Mutational analysis of a minibinder against EthD

The binding site on EthD, an ethyl tert-butyl ether degradation protein from Pseudomonadota, posed a problem of mixed chemistry. A small nonpolar patch, formed by a helix and a neighbouring loop, lay among glutamates and an arginine. A binder had to cover the patch while accommodating the charges around it.

Target sequence: MFIRCAFFQGNVKPGMEDAFNRYIRDNLVPLWTRFPGAQEVRVLRQVESDVADPHFGMVLSVRYPSREAIEIALASEVRMKSKEVSKDMIAMFDGTVFHTVFSADEYALPTD

Starting sequence of the 69-residue minibinder: PPTPEQKRAVAREARGLLRTVEKSLARHYRELRAAGVSKEEAAADVQFWYRKGMPVIRKIVRRKLKALQ

Structure prediction before any mutation:
């Protein structure tokens, strides 16, 4: 399986944390959860790190069954709408955004 | 060259990707209609995005068949 992440390296602008979180919940999560072929969406917020840098104010993680499913999602209507709607979120963020695709293996936990 | 079985496997994958596009566009159509967009305009917008997705599927098929040579 494959996971495409958007890493928001930096910080939410001072005093905008609540507005940033509400904007994501109300306007972007409904779009991100409708990406074609998406199997799981996680919105991650950094709570601690053992290094000072990089700091990730947010990470969007979307799971797909294949890299080809990602290609389809990136060409979709909902992805184009998400880019437009994202502009107001990005305006509340000081930093850069980059994307990485991981191949991922999933393992069952032991059962007794 | 790809065997008939290999070609069929690529075709099955392409049909799966097409179903993903169609499911997403069926939802898009319903949302446009619920927002008051006419049948004609909603269908045209869906067709526009369908035409955007089809070249991606064709590119995937070409790439997978080429990798089997």

All structures and effects on binding were predicted from modelled interfaces, and none was measured. Each variant was made from the parent sequence, meaning the best design up to that point. Residues belong to the binder unless assigned to the target.

1. E13Q and H28Q replaced two helix 1 residues: a glutamate near the like-charged target E68, and a histidine that lay against target E77 and hydrogen-bonded to it. After these mutations, the predicted affinity was far lower. Q28 kept the hydrogen bond but not the packing, and Q13 made no steady contact. The binder shifted, parting L17 from target I72 and breaking the salt bridge from R63 to target E68. Either mutation could have been responsible.

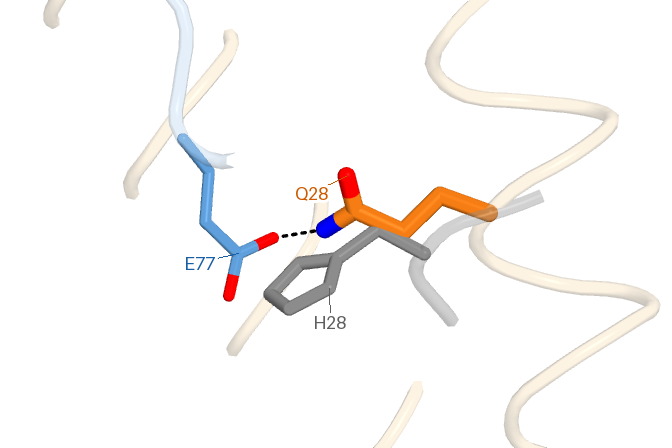
H28Q beside target E77, with the old side chain in gray, the new one in orange and the target in blue. The close-ups each come from a single predicted structure, whose polar contacts are dashed; the text follows the consensus of the predictions, so the two can differ.

2. L17I, H28K, I60A and R63Y altered both helices. L17 had touched target E68 and I72, H28 had engaged target E77, and I60 and R63 had both met target E68 and E71. The model indicated a greatly weakened interface. No reliable binding mode emerged, perhaps because nonpolar packing and salt bridges were disturbed together.

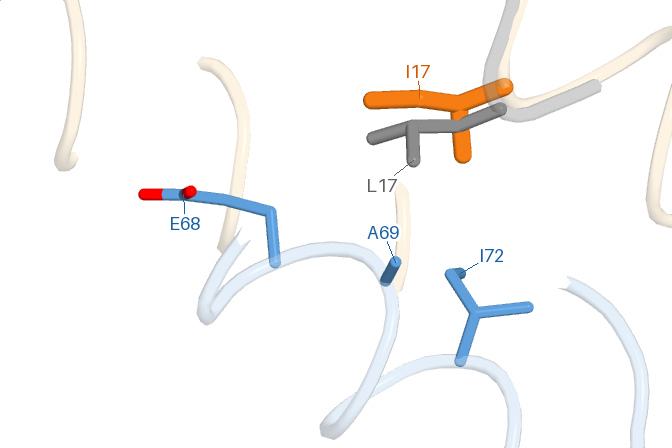
L17I, overlaid on the parent pose, with target E68, A69 and I72.

3. R27V removed a helix 1 arginine that rested against target R34 despite their shared charge. For predicted binding, the mutation was strongly detrimental. V27 still touched target R34, but contacts elsewhere rearranged: L17, T20 and I60 gained target A69, G37 and I72, respectively, while V21 lost target I72 and R63 its bridge to target E68. These changes did not clearly explain the size of the loss.

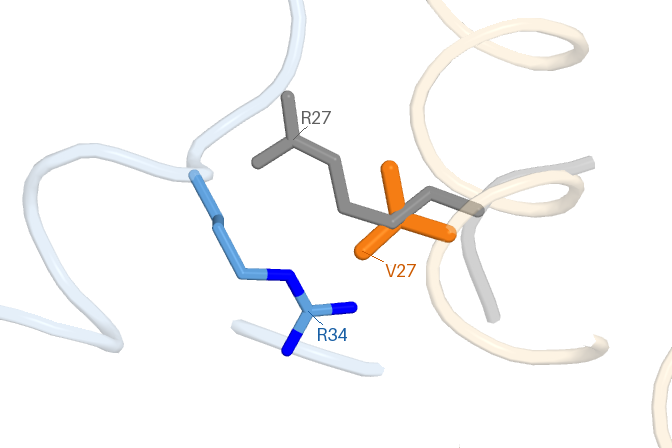
R27V beside target R34.

4. S24A, R27S, E31I and K52F were combined. S24 had touched target P36, R27 had lain against target R34, and E31 had formed a salt bridge with that arginine; K52 had no steady partner. Scoring suggested much poorer binding. The binder could not be placed with confidence, and losing the acid opposite target R34 was one possible cause.

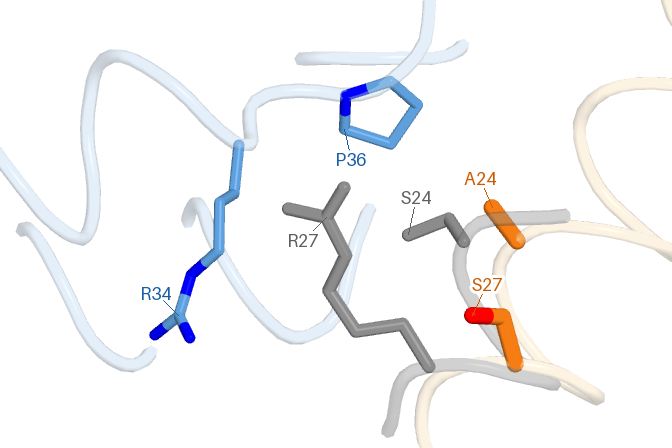
R27S and S24A, overlaid on the parent pose, with target R34 and P36.

5. L17M and V56F changed residues that met target I72 from different helices and also touched target E68 and E71, respectively. The pair was predicted to weaken binding greatly. The new contacts were uncertain, but a rigid aromatic ring may have been too large for the space that valine occupied.

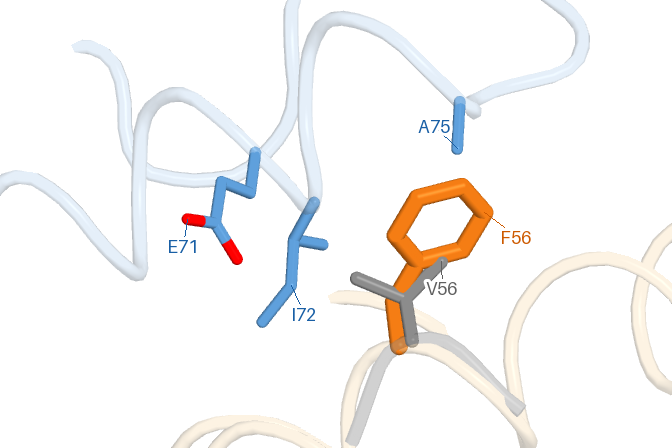
V56F with target E71, I72 and A75.

6. R27Y and K64E replaced the arginine beside target R34 and a helix 2 lysine salt-bridged to target E68. Afterwards, the computed affinity was far lower. No well-defined complex resulted. K64E would have turned an attraction into a repulsion, although its effect was not separated from that of R27Y.

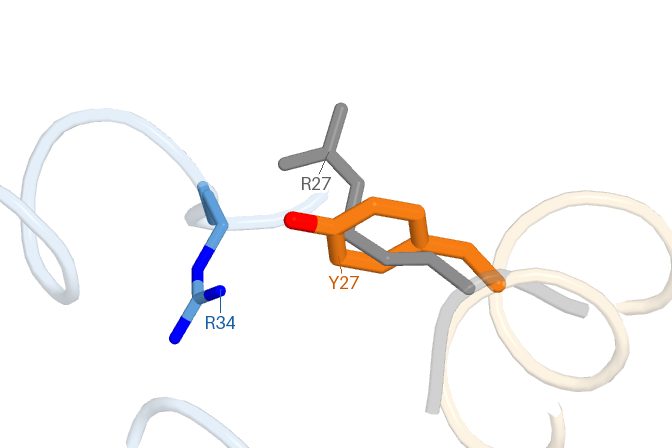
R27Y, overlaid on the parent pose, with target R34.

7. R63L replaced the helix 2 arginine that formed salt bridges with target E68 and E71. According to the model, the interface was severely weakened. This mutation alone left the binder without a dependable orientation, suggesting that the acidic edge of the site needed a positive partner.

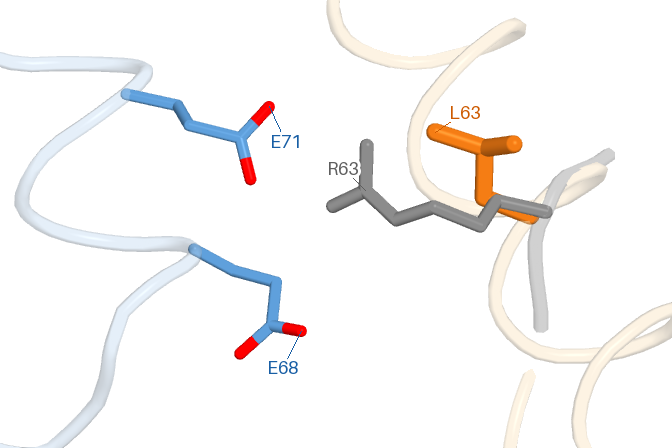
R63L, overlaid on the parent pose, with target E68 and E71.

8. E13R, E31M, V56R and R63F redistributed charge. E13 had been near target E68, E31 had paired with target R34, V56 had covered target E71 and I72, and R63 had bridged target E68 and E71. In terms of modelled binding, the set was highly detrimental. No contacts could be assigned reliably, and the new arginines apparently did not compensate for removing established salt bridges and a nonpolar contact.

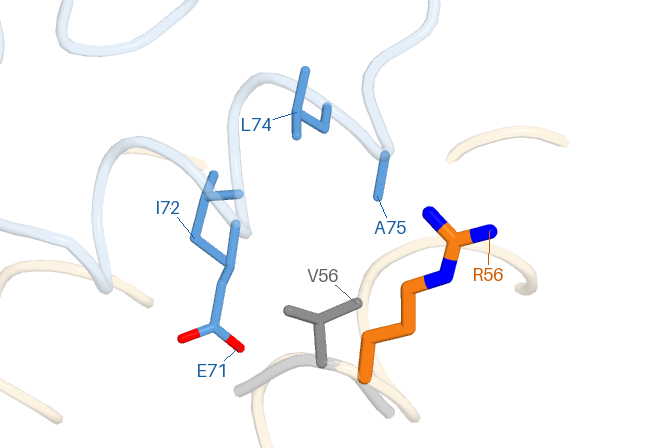
V56R, overlaid on the parent pose, with target E71, I72, L74 and A75.

9. G53L added a side chain in helix 2, where glycine had only grazed target I72. Scoring suggested better binding, and the variant became the parent sequence. L53 settled against target A75, although L17 lost contact with target I72. Leucine probably filled unused space over nonpolar surface and may also have steadied the helix.

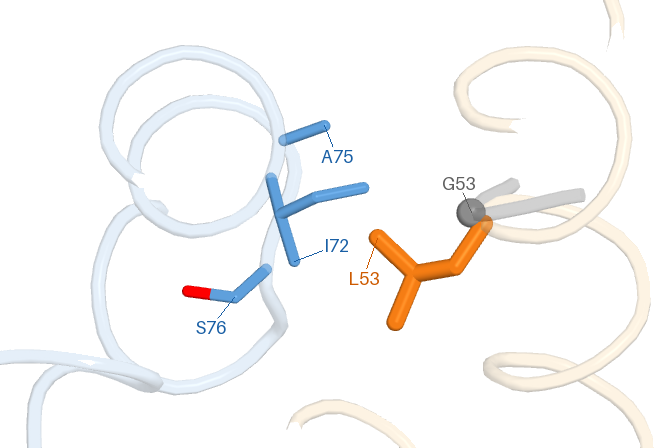
G53L with target I72, A75 and S76.

10. L17R, R27N, L53W and I60M came next. L17 had touched target E68, R27 had hydrogen-bonded to the backbone of target R34, L53 had covered target A75, and I60 had met target E68 and E71. The mutations greatly weakened predicted binding. The docking was unresolved, with a charge beside the nonpolar patch and an oversized tryptophan among the plausible causes.

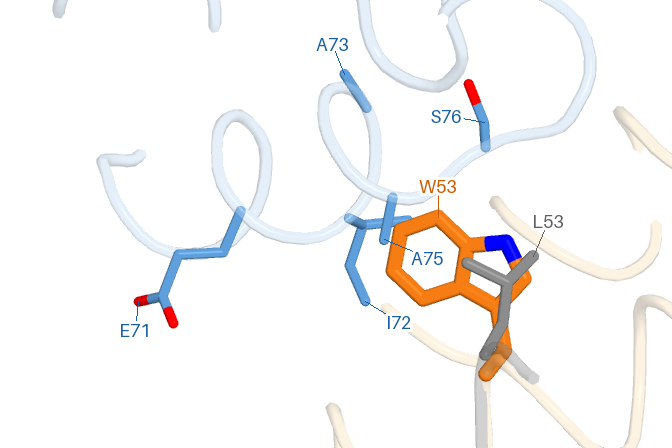
L53W, overlaid on the parent pose, with target E71, I72, A73, A75 and S76.

11. L17I alone exchanged the leucine against target E68 for its isomer. After this mutation, the expected affinity was lower. I17 touched target I72 instead, as I60 now also did, while V56 lost target E71. Branching nearer the backbone may have redistributed the packing unfavorably, even though the side chain remained hydrophobic.

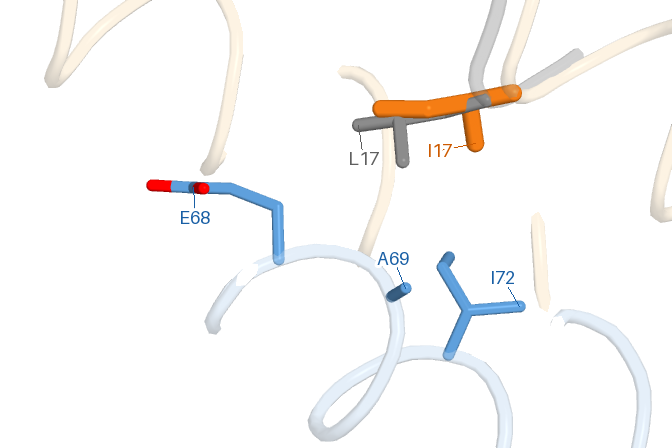
L17I with target E68, A69 and I72.

12. T20D and I60Q replaced a helix 1 threonine on target P36 and the isoleucine along target E68 and E71. The model reported a much weaker interface. It found no convincing arrangement, possibly because aspartate suited the proline ring poorly and glutamine offered less nonpolar surface to the glutamates' carbon chains.

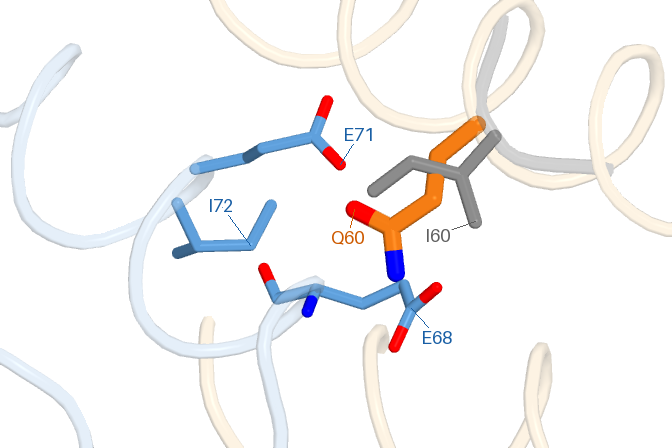
I60Q, overlaid on the parent pose, with target E68, E71 and I72.

13. L53A and R63Q shortened the leucine on target A75 and neutralized the arginine, which by then bridged only target E71. As far as predicted binding went, the pair was very detrimental. The bound geometry was uncertain. The result agreed with the earlier single mutations at both positions, which had favored leucine's bulk and arginine's charge.

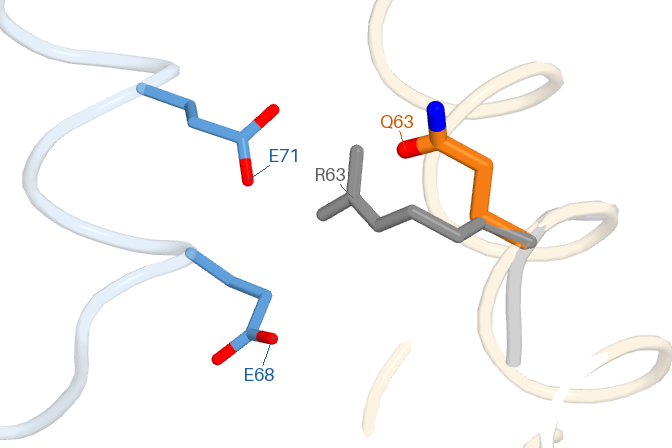
R63Q, overlaid on the parent pose, with target E68 and E71.

14. E13A, S24D, L53Q and R63Y changed residues that had faced target E68, P36, A75 and E71, respectively. Scoring pointed to far poorer binding. No trustworthy complex was obtained. Placing polar groups against proline and alanine while removing a salt bridge probably outweighed any relief of repulsion.

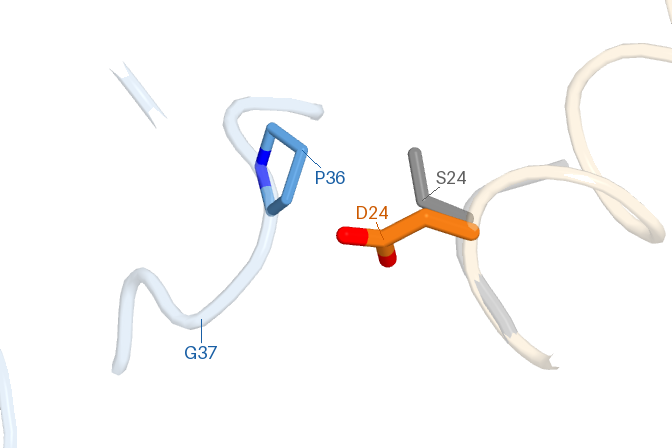
S24D, overlaid on the parent pose, with target P36 and G37.

15. H28F, A44E, W49F and P55A were introduced together. H28 had touched target E77, and W49 in helix 2 had spanned target S76, E77 and M80; A44 and P55 had no lasting contacts. The combination sharply weakened computed binding. The binder's position was poorly defined, perhaps because phenylalanine offered neither histidine's polarity nor tryptophan's breadth.

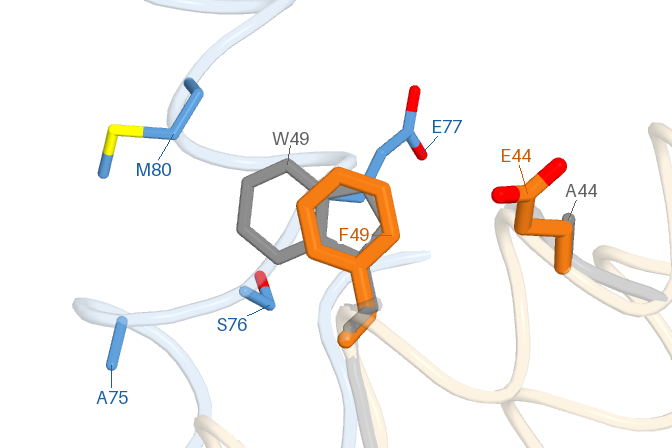
W49F and A44E, overlaid on the parent pose, with target A75, S76, E77 and M80.

16. P1G and S24H replaced the N-terminal proline, which had no steady target contact, and the helix 1 serine on target P36. With both in place, the predicted affinity was higher, and this became the parent sequence. H24 lay against target P36 and E77 and hydrogen-bonded to target E77 and the backbone of target R34. R27 no longer packed against target R34, nor W49 against target M80. Because G1 remained unengaged, histidine's link between the target's loop and helix was the likelier explanation, though it was not tested alone.

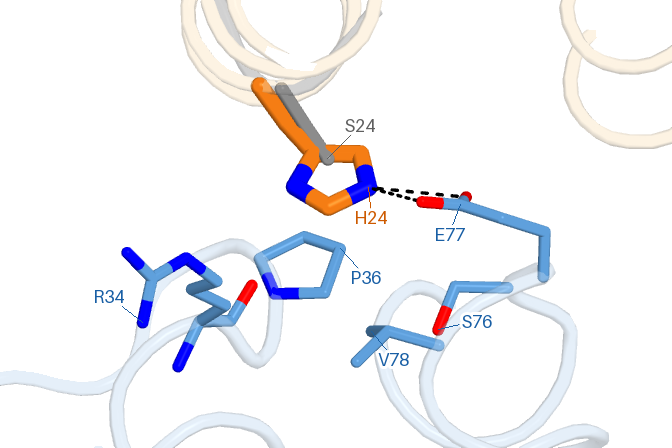
S24H with target R34, P36, S76, E77 and V78.

17. T20I and E31D changed the residues on target P36 and R34, respectively, while E40K and K59R changed helix 2 positions without steady contacts. The model indicated a stronger interface, and all four were retained. I20 covered target P36 and G37, D31 kept the salt bridge to target R34 without the packing, and R27 returned to that arginine. K40 and R59 remained unengaged. Better nonpolar coverage of the loop may have helped, but no mutation was isolated.

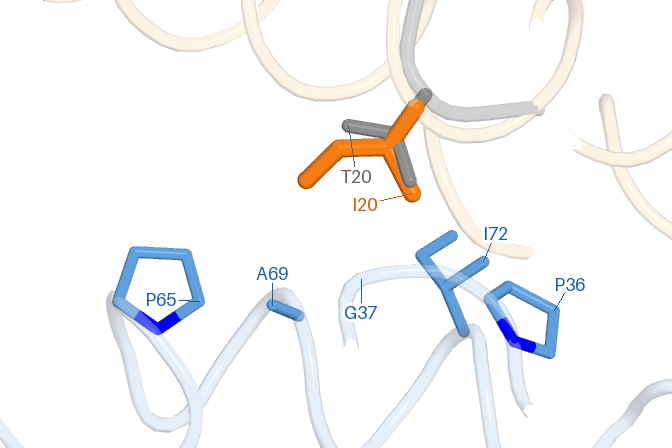
T20I with target P36, G37, P65, A69 and I72.

Variant 17 was the best design overall, carrying P1G, T20I, S24H, E31D, E40K, G53L and K59R. Its interface was modelled with confidence, and its predicted binding was far better than that of the start.

Final sequence: GPTPEQKRAVAREARGLLRIVEKHLARHYRDLRAAGVSKKEAAADVQFWYRKLMPVIRRIVRRKLKALQ

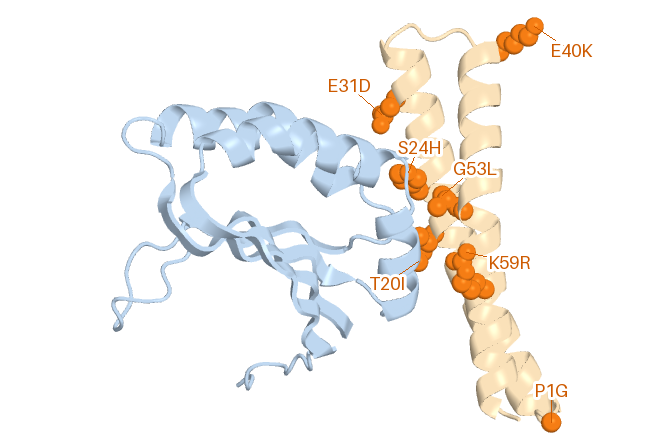
The final complex, with the target in pale blue, the binder in pale orange and side chains that differ from the start as orange spheres.

The predictions favored an aliphatic centre, with L17, V21, V56 and I57 around target I72, L53 on target A75, I20 over target P36 and G37, and I60 along target E68 and E71. Around it, they favored complementary charges: R63 for target E71, K64 for target E68, and an acid at position 31 for target R34. Target E77 was best served by hydrogen-bonding histidines at 24 and 28 and the broad ring of W49. Single mutations argued against leucine at 63, isoleucine at 17 and valine at 27, even though the last removed an apparent repulsion. Less directly, the combined variants argued against adding polar, charged or large aromatic side chains to the nonpolar centre.